The target is a winged helix-turn-helix domain-containing protein from Halobacteria, possibly represented here by a single domain. The binder, an antibody Fv, was modelled against a site spanning helices, loops and short strands, where acidic side chains surround an exposed proline and tryptophan.

Target sequence: MSRKPARWMCTLDERILEHLSEDPWSTPKYMSRAIKLTASRGRVEERCLMLSQVGLIAPIFNDSNMYEITGEGEEYLDGELDAENRPRPSPRARQDR

Starting Fv: VH: EVQLQESGPSLVKPSQTLSLTCSVTGDSVTSRAWSWIRKFPGNKLEYMGYISIIGIPFYHPSLKSRISITRDTSKNQHYLQLSSVTTEDTATYYCANVMLRYWGEGTLVTVSA VL: DIVLTQSPATLSVTPGDSVSLSCRASQSVSDNLHWYQQKSHESPRLLIKYISLRASGIPSRFSGSGSGTDFTLSINSVETEDFGMYFCQQRFGLQFTFGGGTKLEIK

Every structure and every effect on binding described here was computed from a structure prediction model's assessment of the interface, and none was measured. Numbering runs sequentially along each chain. Antibody residues carry a VH or VL label, and all others belong to the target.

In the starting model, VH Arg32 formed a salt bridge with Glu22, while CDR-H2 lay against Asp23 and the helix bearing Tyr30. Pro24 was cupped by VH Tyr50, VH Val98, VH Met99 and VL Phe96, and CDR-L3 touched Trp25. CDR-L1 and CDR-L2 faced the stretch from Glu68 to Glu75. Each candidate was compared with the parent sequence, meaning the best design so far.

The first candidate, VH M99R with VL L53I, underperformed the parent sequence in silico. VH Arg99 gained hydrogen bonds to the Leu20 and Ser21 backbone and a salt bridge with Glu74, but gave up the methionine's packing on Pro24. VL Ile53 touched Gly71 and Glu75 just as leucine had. The added polar contacts did not translate into a better prediction.

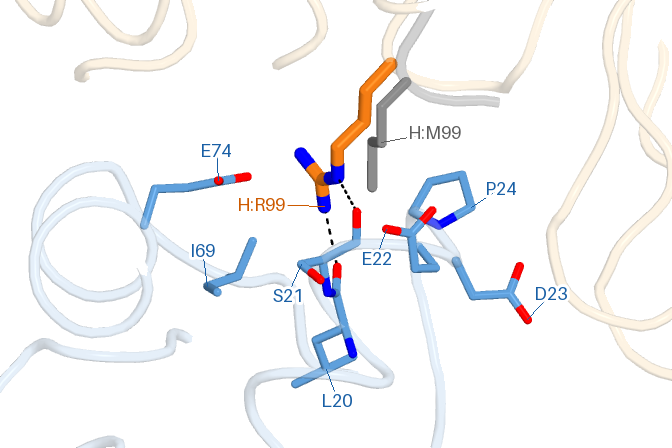
VH M99R near Leu20, Ser21, Pro24 and Glu74, with the old side chain in gray, the new one in orange and target residues in blue. These views use one predicted model apiece and draw its polar contacts as dashes; some don't hold up in repeat predictions, and the text doesn't count them.

VH S52G with VL L53F/G93A also underperformed. Glycine has no side chain, so the hydrogen bond from VH Ser52 to Tyr30 disappeared. VL Phe53 found no new partners and VL Ala93 only grazed Trp25, leaving that missing bond as a plausible cause.

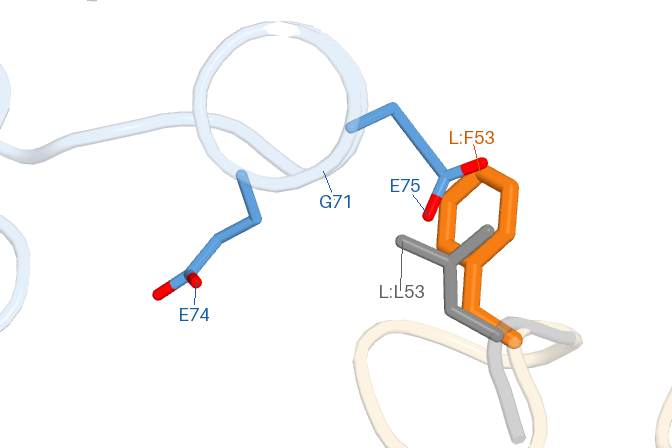
VL L53F beside Gly71, Glu74 and Glu75.

With VL Y50H/G93L/L94G, in silico performance fell below that of the parent sequence. VL His50 kept the tyrosine's packing and bonded to the Gly71 backbone, and VL Leu93 reached Phe61. However, VL Gly94 could hardly touch Trp25, and both VH Tyr50 and VL Phe96 left Pro24. Thinner coverage of this hydrophobic loop may have outweighed the gains.

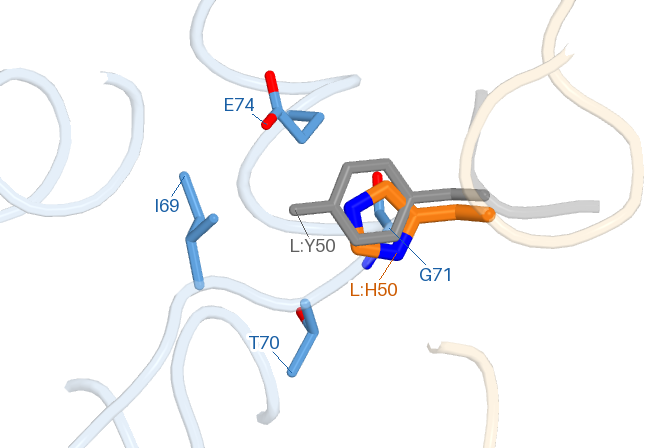
VL Y50H with Ile69, Thr70, Gly71 and Glu74.

VH Y50Q/N97K with VL L53K underperformed by a wide margin. The lysines found acidic partners, VH Lys97 pairing with Glu22 and VL Lys53 with Glu75, while VH Gln50 lay against Trp25 instead of Pro24. Proline stacks well on aromatic rings, so losing the tyrosine may have mattered, as may the cost of stripping water from a lysine at the base of CDR-H3.

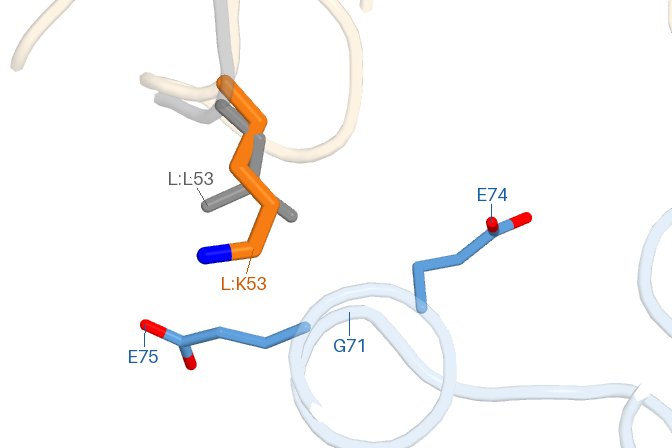
VL L53K alongside Gly71, Glu74 and Glu75.

VH R32S/V98I fell far short of the parent sequence in silico. The complex could not be modelled reliably, so its new contacts are unknown. Serine cannot replace the salt bridge from VH Arg32 to Glu22, and isoleucine adds bulk where VH Val98 met Pro24; either could have contributed.

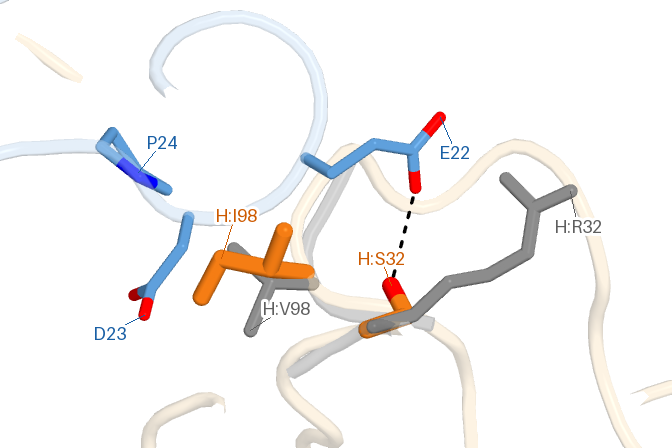
VH V98I and R32S with Glu22, Asp23 and Pro24.

Combining VH R32H with VL Y50V/F96Y likewise underperformed heavily, and the binding arrangement was uncertain. Histidine is shorter than arginine and usually neutral, making it a poorer partner for Glu22. The candidate also removed the VL Tyr50 ring from Thr70, Gly71 and Glu74 and added a hydroxyl where VL Phe96 had met Pro24 and Trp25.

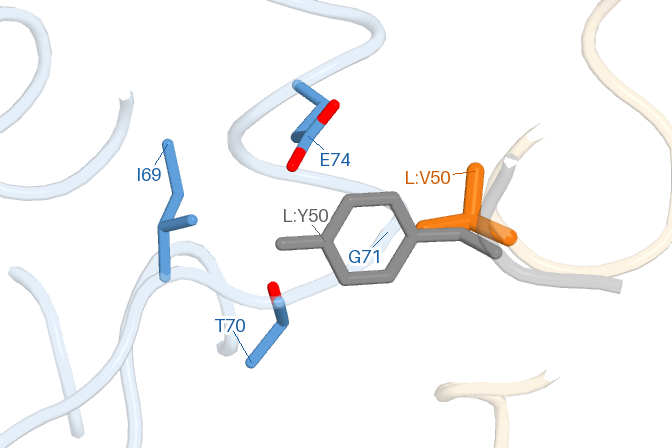
VL Y50V and the target's Ile69, Thr70, Gly71 and Glu74.

VH I54L with VL F92E greatly underperformed in silico and yielded no trustworthy placement. VH Ile54 had rested on Tyr30 and Ala34, while VL Phe92 had only brushed Trp25 and Glu68. Leucine is a conservative substitution, whereas a glutamate near Glu68 might be repelled, though no dependable structure supported that inference.

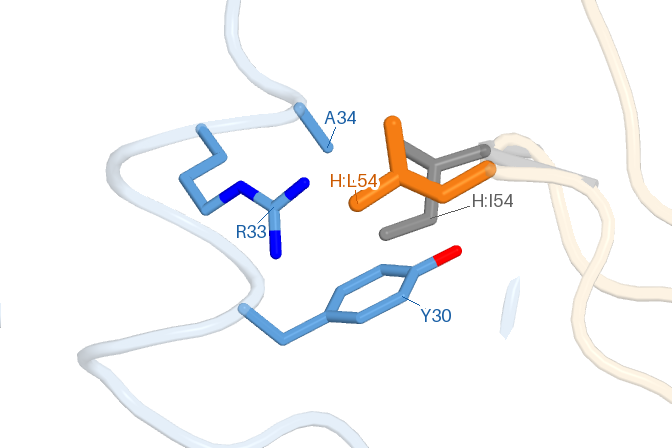
VH I54L shown with Tyr30, Arg33 and Ala34.

For VH A33I/Y50S with VL G93K, the result was severe underperformance, again without a reliable complex. A branched side chain replaced the small VH Ala33 next to Asp23, and the VH Tyr50 ring over Pro24 was removed. Crowding and lost packing are both possible explanations.

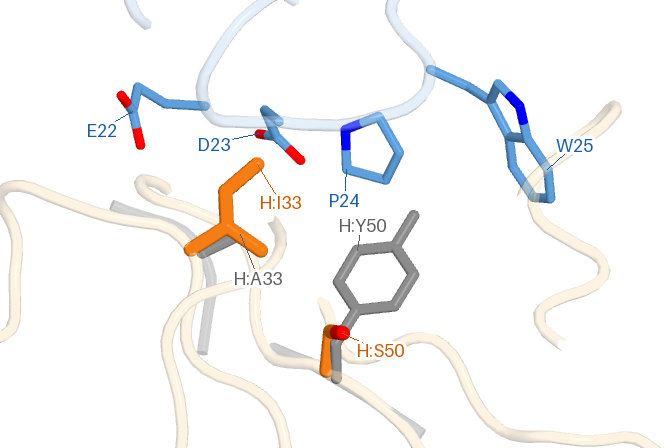
VH A33I/Y50S laid onto the earlier design's pose, near Glu22, Asp23, Pro24 and Trp25.

VH Y50I/I54V with VL F92R underperformed the parent sequence. VH Ile50 contacted Trp25 in place of Pro24, and VH Val54 left Tyr30 and Ala34 to graze Met66. VH Ile53 lost its backbone hydrogen bond to Asp23, suggesting that CDR-H2 had slid from its seat. VL Arg92 found no consistent partner.

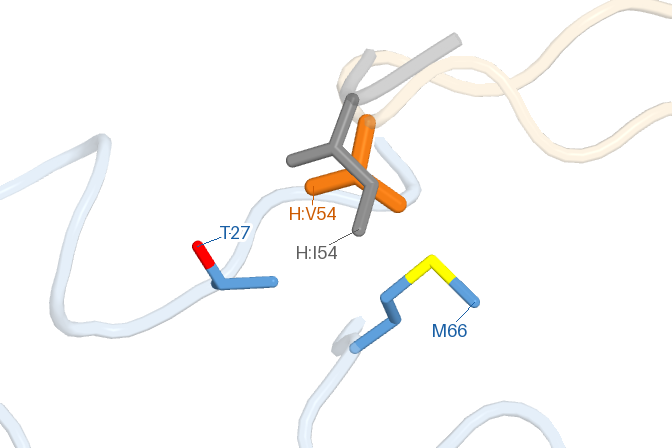
VH I54V near Thr27 and Met66, with the old binder laid onto the new pose.

VH I54L with VL D31E/N32Y outperformed in silico and became the parent sequence. VH Leu54 kept its backbone hydrogen bond to Tyr30 and extended its packing to Arg33. The longer VL Glu31 still bonded to the Gly71 backbone while also resting on Thr70, and VL Tyr32 added packing to the hydrogen bond with Glu68. The shared gain seemed to come from covering more surface with existing bonds intact. It also made VL F92E the likelier cause of the earlier setback involving VH I54L.

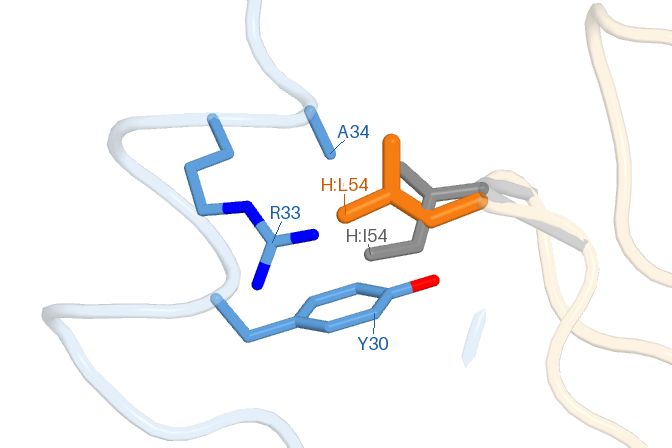
VH I54L against Tyr30, Arg33 and Ala34.

Adding VH S31N with VL S30R outperformed that new parent sequence, and both substitutions were carried forward. Neither serine had made lasting contact with the target. VH Asn31 now hydrogen-bonded to Lys36, and VL Arg30 reached the Pro59 backbone, a good match for a long hydrogen-bond donor. VL Tyr50 also gained a bond to Glu74, although VL Tyr32 lost its bond to Glu68.

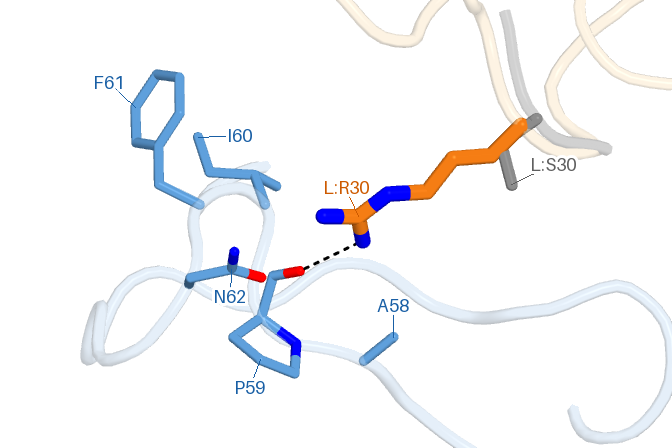
VL S30R beside the segment from Ala58 to Asn62.

VH R32K with VL Y50H/G93D underperformed sharply in silico. Despite keeping the positive charge, VH Lys32 touched Glu22 without forming a salt bridge. VL His50 retained its packing but lost the bonds to Glu74 and the Ile69 backbone, and VL Asp93 remained marginal at Trp25. Arginine and tyrosine apparently offered a reach and geometry that their replacements lacked.

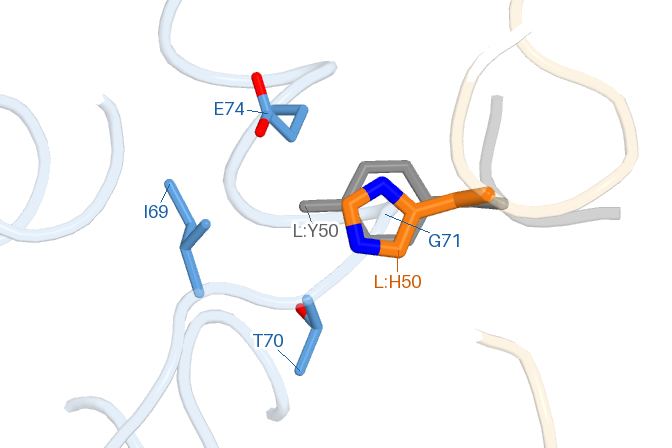
VL Y50H facing Ile69, Thr70, Gly71 and Glu74.

The candidate carrying VH R32K/I53Y and VL G93L underperformed too. VH Tyr53 preserved the backbone bonds to Asp23 and Tyr30 and reached Ala34 and Lys36, but no longer packed on Asp23. VL Leu93 only skimmed Ile60. VH Lys32 again failed to make the Glu22 salt bridge, a plausible common factor with the previous candidate.

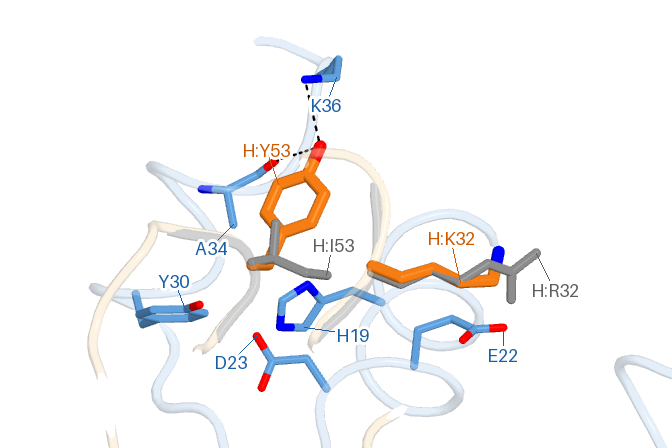
VH I53Y and R32K among Glu22, Asp23, Tyr30, Ala34 and Lys36.

VH S52R/M99K with VL L53R outperformed in silico, replacing the parent sequence. Where serine had bonded only to Tyr30, VH Arg52 formed a salt bridge with Asp23, bonded to Ser26 and the Trp25 backbone, and packed on Pro24, Trp25 and Tyr30. Its long stem and charged, flat tip suit a loop that is both acidic and aromatic. VL Arg53 added a salt bridge with Glu75, while VH Lys99 traded packing on Ser21 and Pro24 for a bond to the Leu20 backbone. VH Ala33 and VH Tyr50 gained bonds to Glu22 and Trp25, respectively, though VH Asn31 let go of Lys36. No substitution could be credited alone.

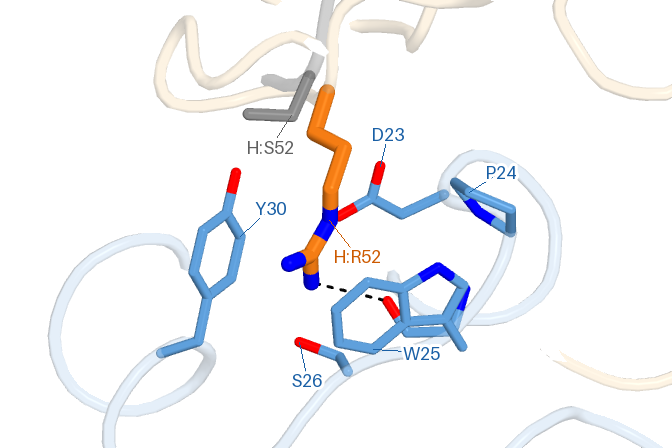
VH S52R with Asp23, Pro24, Trp25, Ser26 and Tyr30.

Introducing VH I53P with VL R30I/F92Y led to underperformance. Proline lacks a backbone NH, and VH Pro53 lost the backbone bonds to Asp23 and Tyr30, along with packing on His19 and Glu22. VL Ile30 could not replace the arginine's bonds to the Pro59 and Ile60 backbone, while VL Tyr92 stayed peripheral. Either loss could explain the decline.

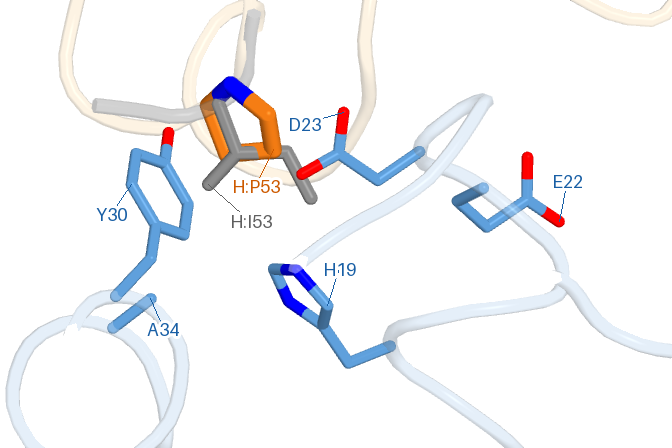
VH I53P near His19, Glu22, Asp23 and Tyr30.

VH R52S with VL Y32N/R53L, which restored the starting residues at those positions, underperformed substantially in silico. VH Ser52 and VL Asn32 recovered their hydrogen bonds to Tyr30 and Glu68, but the Asp23 and Glu75 salt bridges vanished, along with much of the contact around Trp25. This supported the three larger residues as a group. VH Lys99 was still present and evidently could not sustain the gain without them.

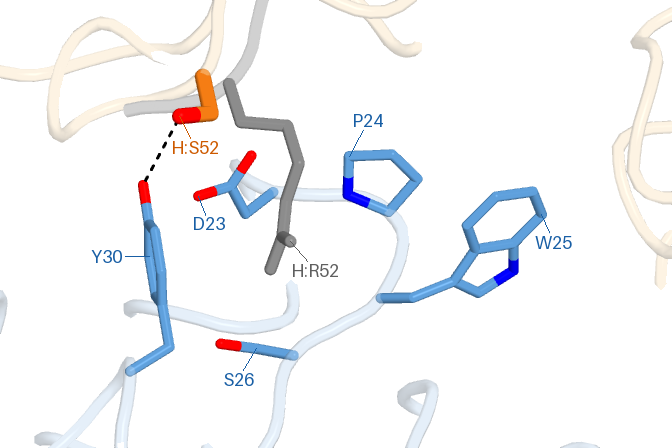
VH R52S next to Asp23, Pro24, Trp25, Ser26 and Tyr30.

VH I53T with VL R53H/F92V underperformed the parent sequence. VH Thr53 added side-chain hydrogen bonds to Asp23 and Tyr30 but surrendered packing on His19 and Glu22. VL His53 lost the Glu75 salt bridge, and VL Val92 drifted out of contact. The extra hydrogen bonds apparently did not compensate.

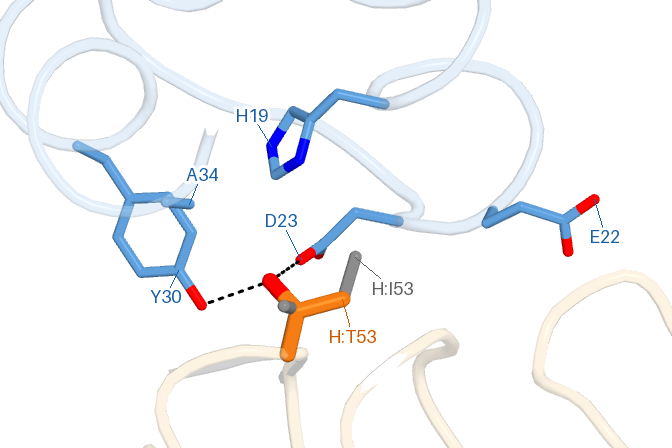
VH I53T with His19, Glu22, Asp23 and Tyr30.

VH R52F/I53A with VL E31N also underperformed in silico. VH Phe52 covered much the same surface as arginine but could supply neither its salt bridge nor its hydrogen bonds. VH Ala53 kept only the backbone bonds, and VL Asn31 lost its hold on Thr70 and Gly71. Although VL Arg53 found further acidic partners in Asp78 and Glu80, the combined losses seemed to count for more.

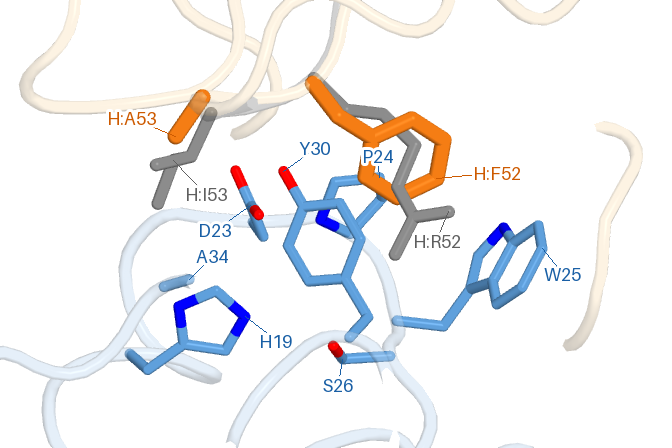
VH R52F/I53A among His19, Asp23, Pro24, Trp25, Ser26 and Tyr30.

The best design overall carried VH S31N/S52R/I54L/M99K and VL S30R/D31E/N32Y/L53R. It far outperformed the starting Fv in silico, and its interface was predicted with confidence.

Final Fv: VH: EVQLQESGPSLVKPSQTLSLTCSVTGDSVTNRAWSWIRKFPGNKLEYMGYIRILGIPFYHPSLKSRISITRDTSKNQHYLQLSSVTTEDTATYYCANVKLRYWGEGTLVTVSA VL: DIVLTQSPATLSVTPGDSVSLSCRASQSVREYLHWYQQKSHESPRLLIKYISRRASGIPSRFSGSGSGTDFTLSINSVETEDFGMYFCQQRFGLQFTFGGGTKLEIK

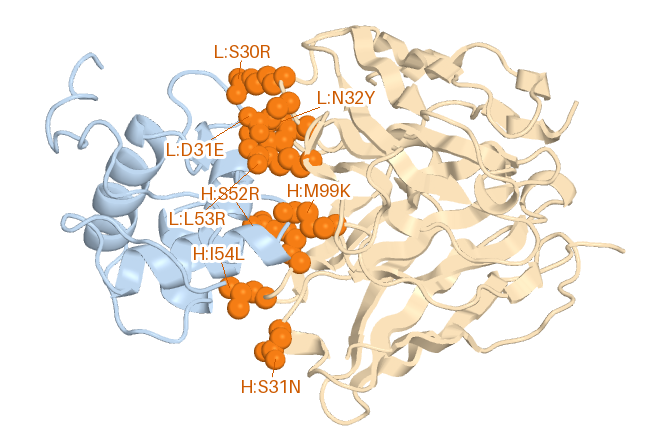
The final complex, with the target in pale blue, the Fv in pale orange and side chains that differ from the start as orange spheres.

For this target, the predictions favored a binder that grips the stretch from Glu22 to Ser26 with both charge and packing. That meant arginines at VH 32 and VH 52 for Glu22 and Asp23, a small VH Ala33, and VH Tyr50, VH Val98, VL Leu94 and VL Phe96 around Pro24 and Trp25. Beside them, aliphatic residues at VH 53 and VH 54 supplied packing while their backbone bonded to Asp23 and Tyr30. Along the second face, the models favored VL Arg30 at the Pro59 and Ile60 backbone, VL Glu31 at Thr70 and Gly71, tyrosines at VL 32 and VL 50 for Glu68 and Glu74, and basic residues at VL 49 and VL 53 for Asp78 and Glu75.

The predictions disfavored candidates that replaced VH Arg32, even with lysine, removed either chain's Tyr50, put proline at VH 53 or placed an acid at VL 92. Since substitutions always came in groups, these are patterns and not isolated effects. Added positive charge did not suffice despite the acidic surface: the favored designs extended their contacts while keeping the Glu22 salt bridge, the CDR-H2 backbone bonds and aromatic cover over Pro24.